Scientist: The target is DNA-directed RNA polymerase subunit Rpo11 from Candidatus Micrarchaeota, possibly one domain of it: MEVKVLAKEKNVLELELEGGDRSLAQVIAERLNQEKDVDFAAYKVDHPLVSDPRLYVRTKKGDPVKLVLDTLKEIKKEVADFRKQFVEISK

The starting binder is a nanobody, numbered sequentially: QVQLVESGGGLVQAGGSLRLSCTASGRTDDIVTMAWFRQAPGKEREFLATVGWISGKTYYMDSVKGRFTISRDKGKNTVYLQMDSLKPEDTAVYYCTADDMRLEGELYWGQGTQVTVSS

Predicted structure:
């Protein structure tokens, strides 16, 4: 998956996810929508034959890039915690 | 609640050109994409082209690439479809659509404008 920035404004970020996994982009959007400083986040595909998926983020305040980075850190921690618990189960 | 009004359709000879316009009104702050579709009599609706409302990035189906150009003017809340080298096969009702950040699986649709290309 390759991430491209299509637009970056004070409160708006538009990303194109070349070869992107729908499930990952949807999880990111759902978690962004839980943030108090996020107005709305959405995952969109215009047409599967001609466009790659896009992730839109609009903030009420704050840098949308930072909010995405913070969200990714949280997801990473959750995956790491799941892995730790699963290692214990595998014993 | 977005309303879309198309204009610019009509009768044109093969090889000619038309410029379609579509103006959005209502709650337009959430629009992320606008697009053009068409439907010829007895055929399924066909996606043609899309433009990212924020970025201005465009995508085209191969059937119209090189002949049709989509563009937008954010200040006028308007998307355009410049159609050149028109063929009788381009005869259809042309529809403008808008996608909104908050919509899931649905689009706003205009009423359509008839384009007729005579030989």
């Amino acid at each position: 998956m390759e991430v491209k920035v299509l637009a970056k404004e004070k409160n708006v970020l538009e990303l194109e996810l070349e070869g992107g996994d729908r499930s990952l982009a949807q999880v990111i959007a759902e978690r962004l929508n839980q943030e108090k400083d996020v107005d709305f986040a959405a995952y969109k595909v215009d047409h599967p034959l001609v466009s790659d998926p896009r992730l839109y983020v609009r903030t009420k305040k704050g840098d949308p890039v930072k909010l995405v980075l913070d969200t990714l850190k949280e997801i990473k921690k959750e995956v790491a915690d799941f892995r730790k618990q699963f290692v214990e189960i595998s014993k | 609640q977005v309303q879309l009004v198309e204009s610019g359709g009509g009768l044109v000879q093969a090889g000619g050109s038309l410029r379609l316009s579509c103006t959005a009104s209502g709650r337009t702050d959430d629009i992320v994409t606008m697009a053009w579709f068409r439907q010829a009599p007895g055929k399924e609706r066909e996606f043609l082209a899309t433009v990212g409302w924020i970025s201005g990035k465009t995508y085209y189906m191969d059937s119209v690439k090189g002949r049709f150009t989509i563009s937008r003017d954010k200040g006028k809340n308007t998307v355009y479809l410049q159609m050149d080298s028109l063929k009788p096969e381009d005869t259809a009702v042309y529809y403008c659509t808008a996608d909104d950040m908050r919509l899931e699986g649905e689009l706003y649709w205009g009423q359509g404008t008839q384009v007729t290309v005579s030989s």

Where is the site?

Colleague: On target strands carrying aromatic F40 and Y56 and charged E16, D39, K44, R54 and R58, plus the loop from D46 to S51. All structures and binding effects here are computational predictions, not measurements.

Scientist: Does D30->N + T50->L + K57->Y + R102->S in the nanobody improve affinity?

Colleague: No, predicted affinity drops sharply, and no reliable pose emerges. Binder D30, K57 and R102 originally form salt bridges with target R58, E16 and D39, while T50 rests against target D46. Removing three charge pairs, one per CDR, is plausibly too costly.

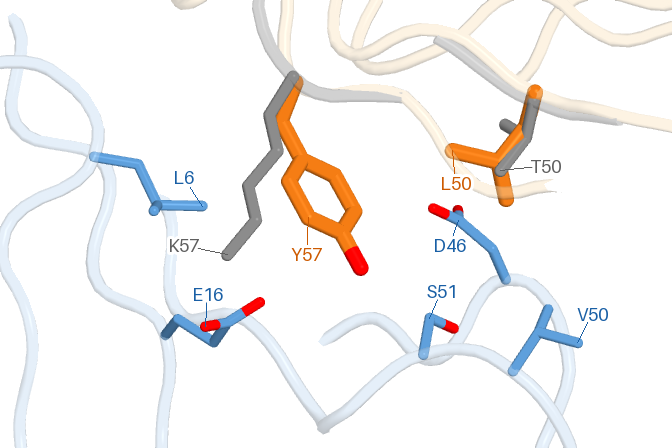
K57->Y and T50->L overlaid on the starting pose near target L6, E16 and D46, with old side chains gray, new ones orange and target residues blue. The close-ups each come from a single predicted structure, whose polar contacts are dashed; the description keeps to bonds found in a majority of the models.

Scientist: Is the Y59->E variant a tighter or looser binder?

Colleague: Predicted tighter, so it becomes the current lead. In CDR2, tyrosine hydrogen-bonds to target E16. Glutamate keeps the packing against target V50 and S51, and adds a hydrogen bond to S51 and a salt bridge with R54. These apparently outweigh repulsion from target E16 and D46.

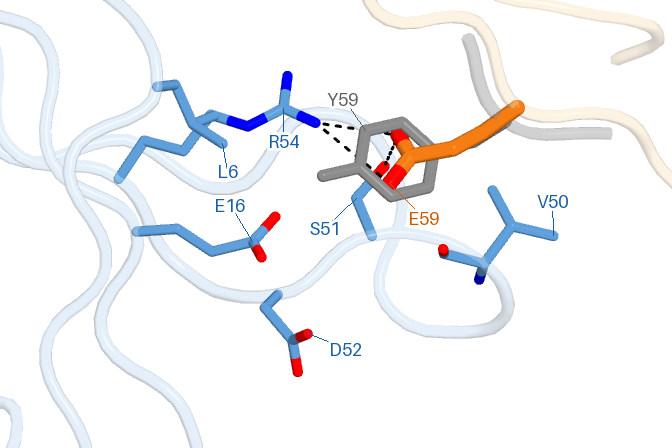
Y59->E beside target E16, V50, S51 and R54.

Scientist: Does M101->I + E104->R bind more tightly or more loosely than the current lead?

Colleague: More tightly in the model, and both CDR3 mutations carry forward. Isoleucine sits against target F40, Y56 and R58, as methionine does, and neither residue at 104 makes lasting contact. Binder D30 even loses its salt bridge, so the contacts don't explain the gain.

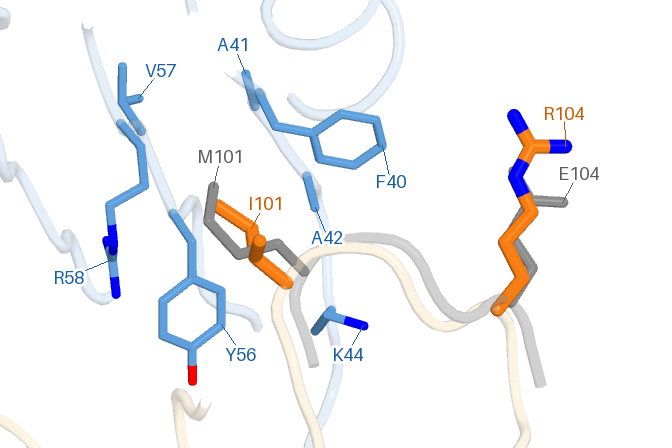
M101->I and E104->R with target F40, K44, Y56 and R58.

Scientist: Does D99->E + L103->D bind more tightly?

Colleague: No, it is predicted to bind far less tightly. In CDR3, E99 keeps the salt bridge with target K44 but no longer packs against it, while 103 keeps its backbone hydrogen bond to K44. Binder V32, I54 and I101 also lose some packing, suggesting a poorer fit.

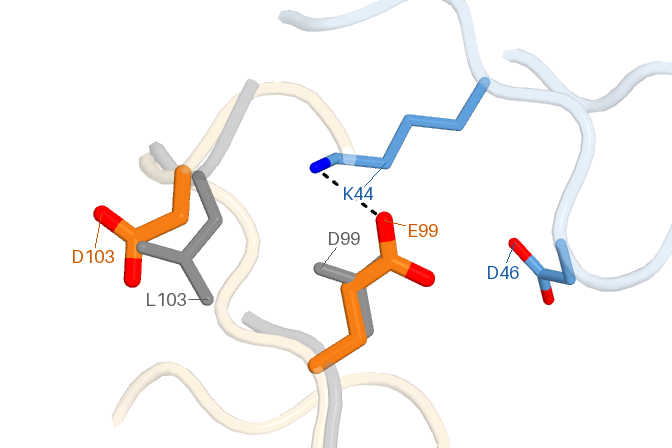
D99->E and L103->D near target K44 and D46.

Scientist: Does V32->M + S55->E + D99->Y + I101->M improve affinity?

Colleague: No, computed affinity falls steeply, leaving no dependable pose. In the current lead, CDR1's V32 nestles against target K44 and Y56, S55 meets target L6, D99 pairs with target K44, and I101 covers target F40 and Y56. Bulkier replacements may crowd this face.

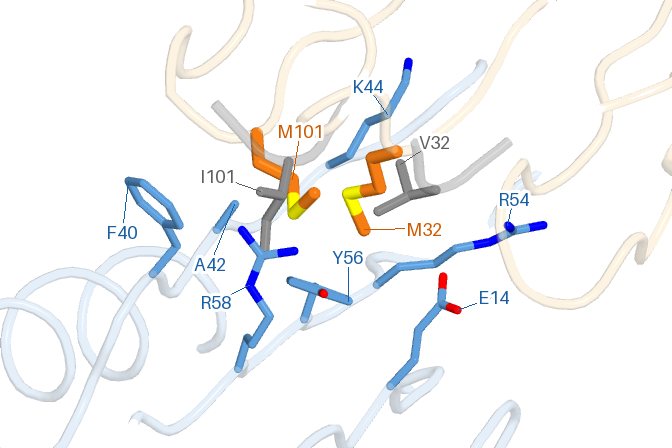
I101->M and V32->M among target F40, K44, Y56 and R58.

Scientist: Is K57->G + E59->L + D99->F + L103->V tighter or looser?

Colleague: Much looser by prediction, with its placement uncertain. The first three mutations remove the charges that pair with target E16, R54 and K44, which seems the likely cost. Valine could in principle keep the backbone bond at 103.

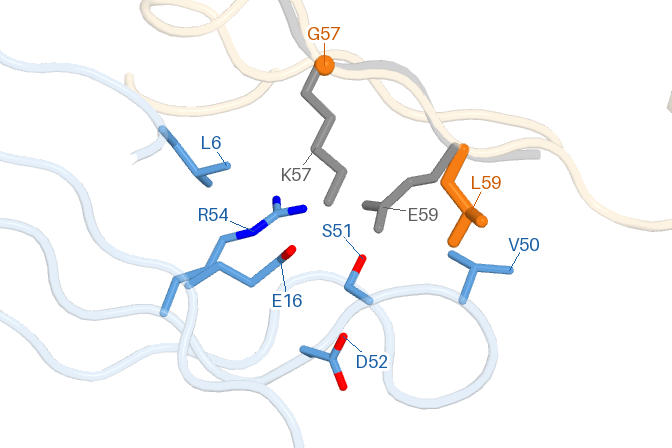
E59->L and K57->G overlaid on the earlier pose near target E16, S51 and R54.

Scientist: Which way does V32->T + G56->D + T58->K + E59->Y move binding?

Colleague: Toward much weaker predicted binding. Tyrosine regains its hydrogen bond to target E16 but gives up glutamate's bonds to S51 and R54, reversing an earlier gain. T32 keeps target Y56 but loses K44. CDR2 positions 56 and 58 make no stable contact before or after.

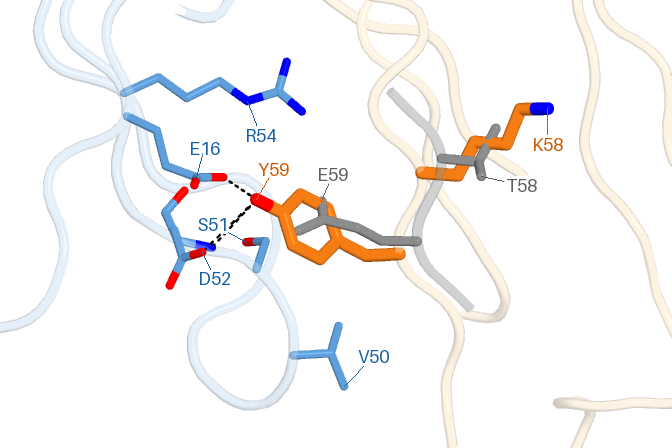
E59->Y and T58->K near target E16, S51 and R54.

Scientist: Does L103->R bind more tightly than the current lead?

Colleague: No, less tightly in the model. Either residue holds target K44 through its backbone. Arginine might be uncomfortable near that lysine, but the contacts show no clear cause.

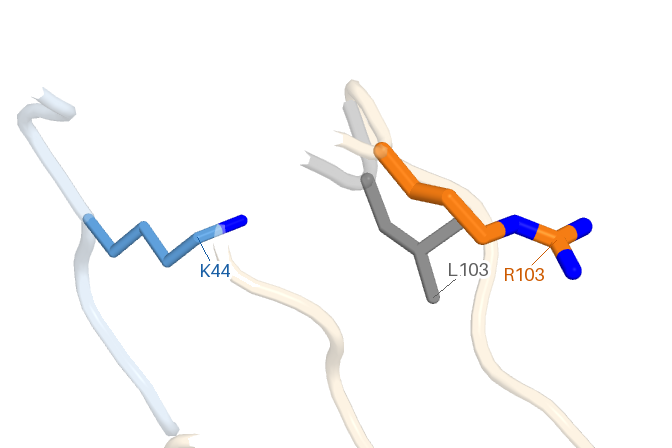
L103->R beside target K44.

Scientist: Does L107->F improve affinity?

Colleague: No, predicted affinity is steady, so the current lead stays. This CDR3 leucine has no persistent contact, whereas phenylalanine reaches target H47, as binder F37 and T50 now do too. Added contact doesn't guarantee a gain.

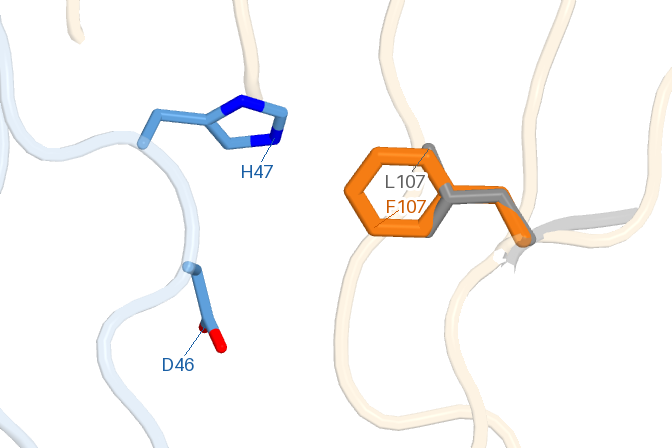
L107->F near target D46 and H47.

Scientist: Is I101->M tighter or looser?

Colleague: Predicted looser. Methionine touches the same target F40, Y56 and R58, plus V57, while binder I54 loses target V12. With R104 retained, this isolates a preference for isoleucine, perhaps because a stiffer, branched side chain suits this aromatic patch.

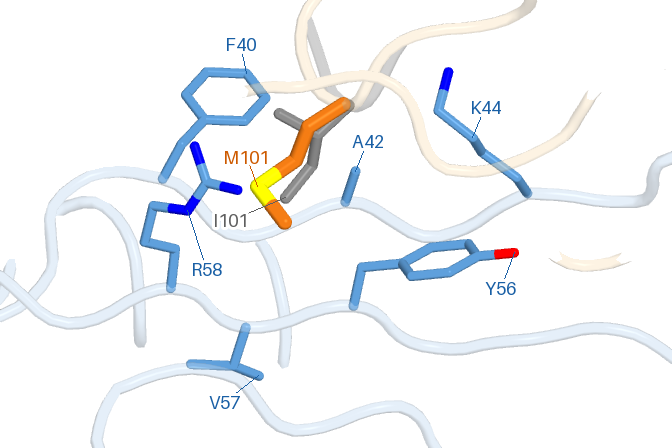
I101->M against target F40, Y56, V57 and R58.

Scientist: Does I31->V + E59->K + D99->S + R102->K bind more tightly or more loosely?

Colleague: Far more loosely, as computed, with no trustworthy pose. Binder I31 only grazes target R58, and lysine at 102 keeps the charge facing target D39. Serine cannot form D99's salt bridge, and K59 puts a positive charge where glutamate pairs with target R54. I suspect that reversal, though it isn't isolated.

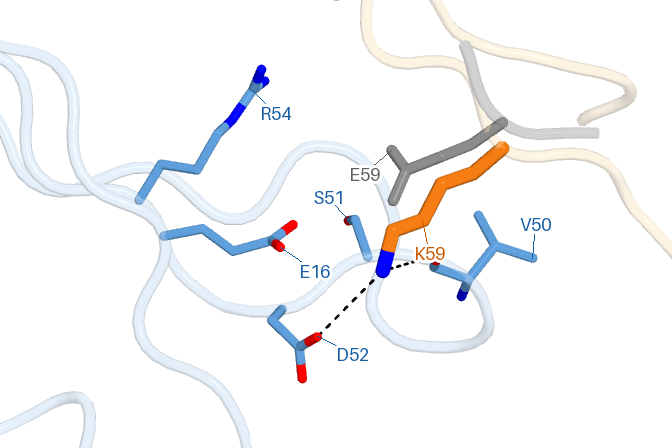
E59->K near target E16, S51 and R54.

Scientist: Does I54->V + D99->S + L103->R + L107->F bind more tightly?

Colleague: Yes, it is predicted tighter and becomes the current lead. In CDR2, V54 keeps target A7 and E14 but lets go of V12. S99 trades the salt bridge with target K44 for a hydrogen bond to D46, removing an acid-acid repulsion. R103 keeps its backbone bond. F107 lies against target D46 and H47, and binder T50 hydrogen-bonds to H47.

Scientist: Yet L103->R alone is predicted to hurt, and L107->F to change little?

Colleague: Yes. Relieving repulsion at target D46 may help that loop settle against the binder, but no single mutation can take the credit.

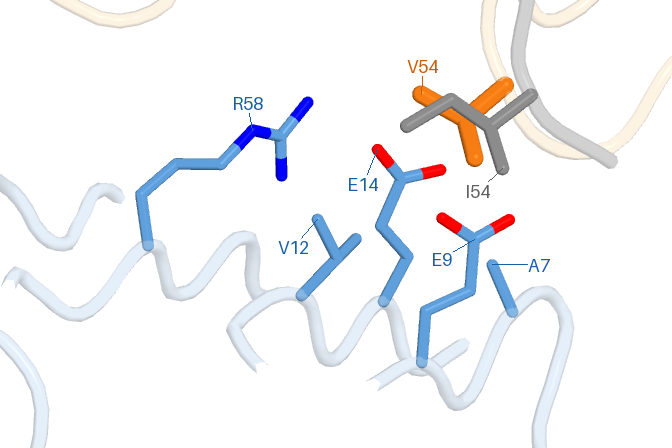
I54->V beside target A7, V12 and E14.

Scientist: Does T50->M + E59->T improve affinity?

Colleague: No, modelled affinity drops heavily. In CDR2, methionine abandons threonine's hydrogen bond and packing with target H47 and touches S51 instead. T59 keeps only target V50, losing S51 and R54. Both polar anchors are gone, which probably explains the fall.

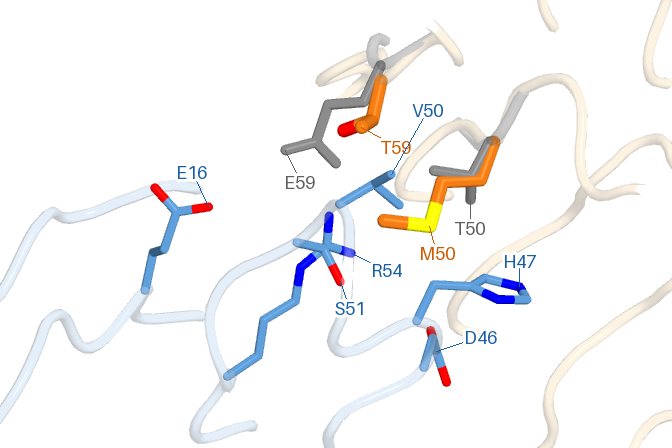
E59->T and T50->M near target H47, V50, S51 and R54.

Scientist: Is R102->L + F107->D tighter or looser?

Colleague: Much looser in the prediction, without a settled pose. Leucine cannot replace arginine's salt bridge with target D39. Aspartate removes the ring lying against target H47 and would probably repel D46.

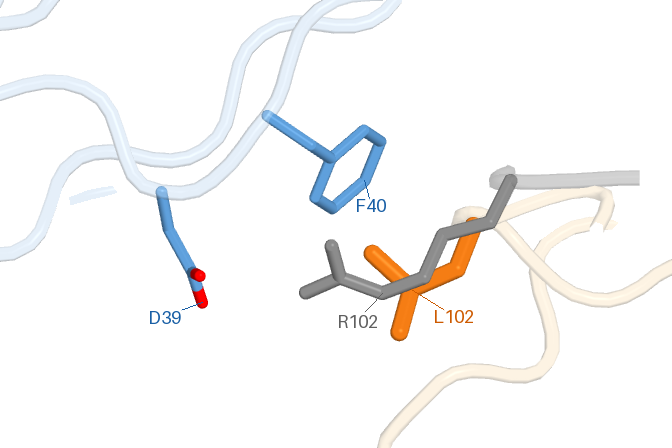
R102->L beside target D39 and F40.

Scientist: Does T33->Y bind more tightly or more loosely?

Colleague: Far more loosely, by prediction, and no convincing pose remains. This CDR1 threonine only brushes target D46, H47, R54 and Y56. With so many neighbours, there is probably no room for a ring.

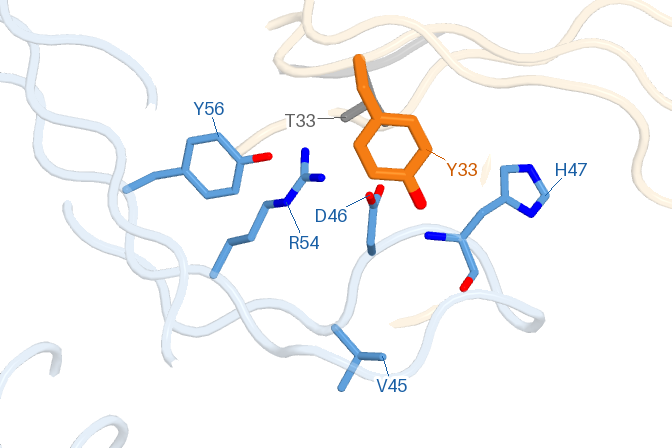
T33->Y among target D46, H47, R54 and Y56.

Scientist: Does V32->R + E59->D bind more tightly?

Colleague: No, expected binding is far weaker and the pose is unresolved. Arginine brings bulk and positive charge where valine fits against target K44 and Y56. Aspartate keeps glutamate's charge but may be too short for target R54 and S51. Either could be responsible.

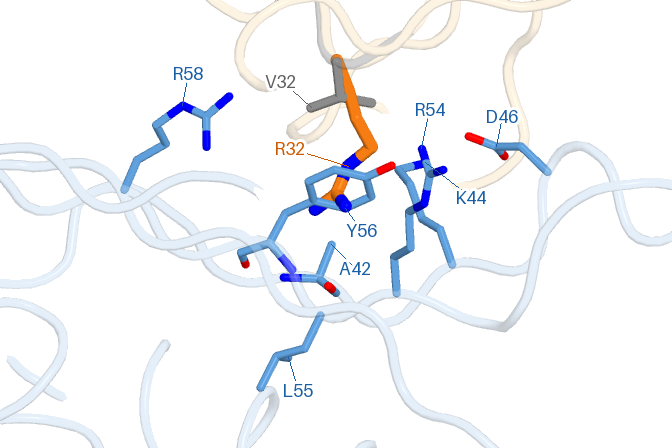
V32->R overlaid on the earlier pose near target K44, R54 and Y56.

Scientist: Does A35->G + S99->R + I101->E + R103->T improve affinity?

Colleague: No, predicted affinity plunges, with no credible pose. CDR1's A35 only skims target H47, and 103 bonds through its backbone. Likelier culprits are a large arginine replacing the serine bonded to target D46, and a charged glutamate replacing the isoleucine on target F40 and Y56.

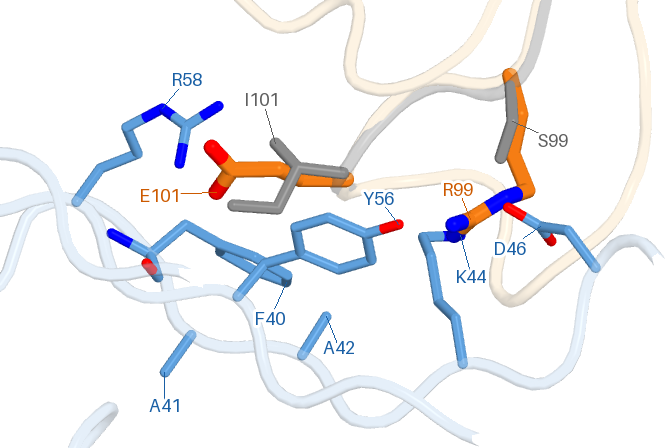
I101->E and S99->R overlaid on the earlier pose near target F40, K44, D46 and Y56.

Scientist: Which design is best overall?

Colleague: The one carrying I54->V + Y59->E + D99->S + M101->I + L103->R + E104->R + L107->F. It is predicted to bind far better than the start, with a confidently modelled interface: QVQLVESGGGLVQAGGSLRLSCTASGRTDDIVTMAWFRQAPGKEREFLATVGWVSGKTEYMDSVKGRFTISRDKGKNTVYLQMDSLKPEDTAVYYCTASDIRRRGEFYWGQGTQVTVSS

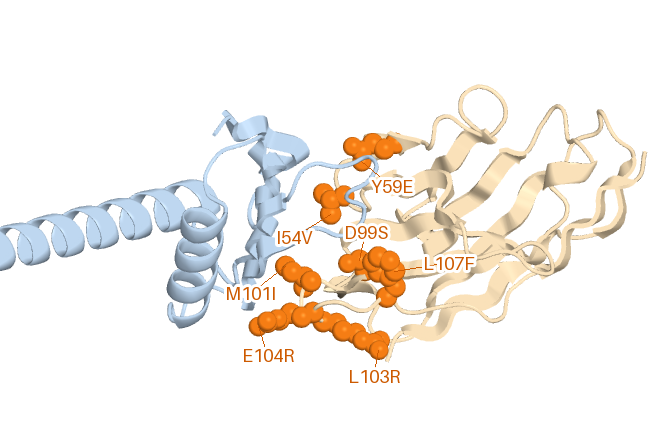
The final complex, with the target pale blue, the binder pale orange and side chains that differ from the start as orange spheres.

Scientist: So what does this target want from a binder?

Colleague: The predictions most clearly favor glutamate at binder 59, reaching target R54 and S51, and isoleucine at 101, against target F40 and Y56. They also support keeping K57 and R102 opposite target E16 and D39, compact V32 against target K44 and Y56, and the backbone bonds from 100 and 103 to K44. Around target D46 and H47, the favored combination is small, polar T50 and S99 with aromatic F107, backed by framework F37 and F47.

They argue against bulk at 33 and, less certainly because those mutations come in groups, against large side chains at 32, 50 and 99, charge at 101, and removing several salt bridges at once.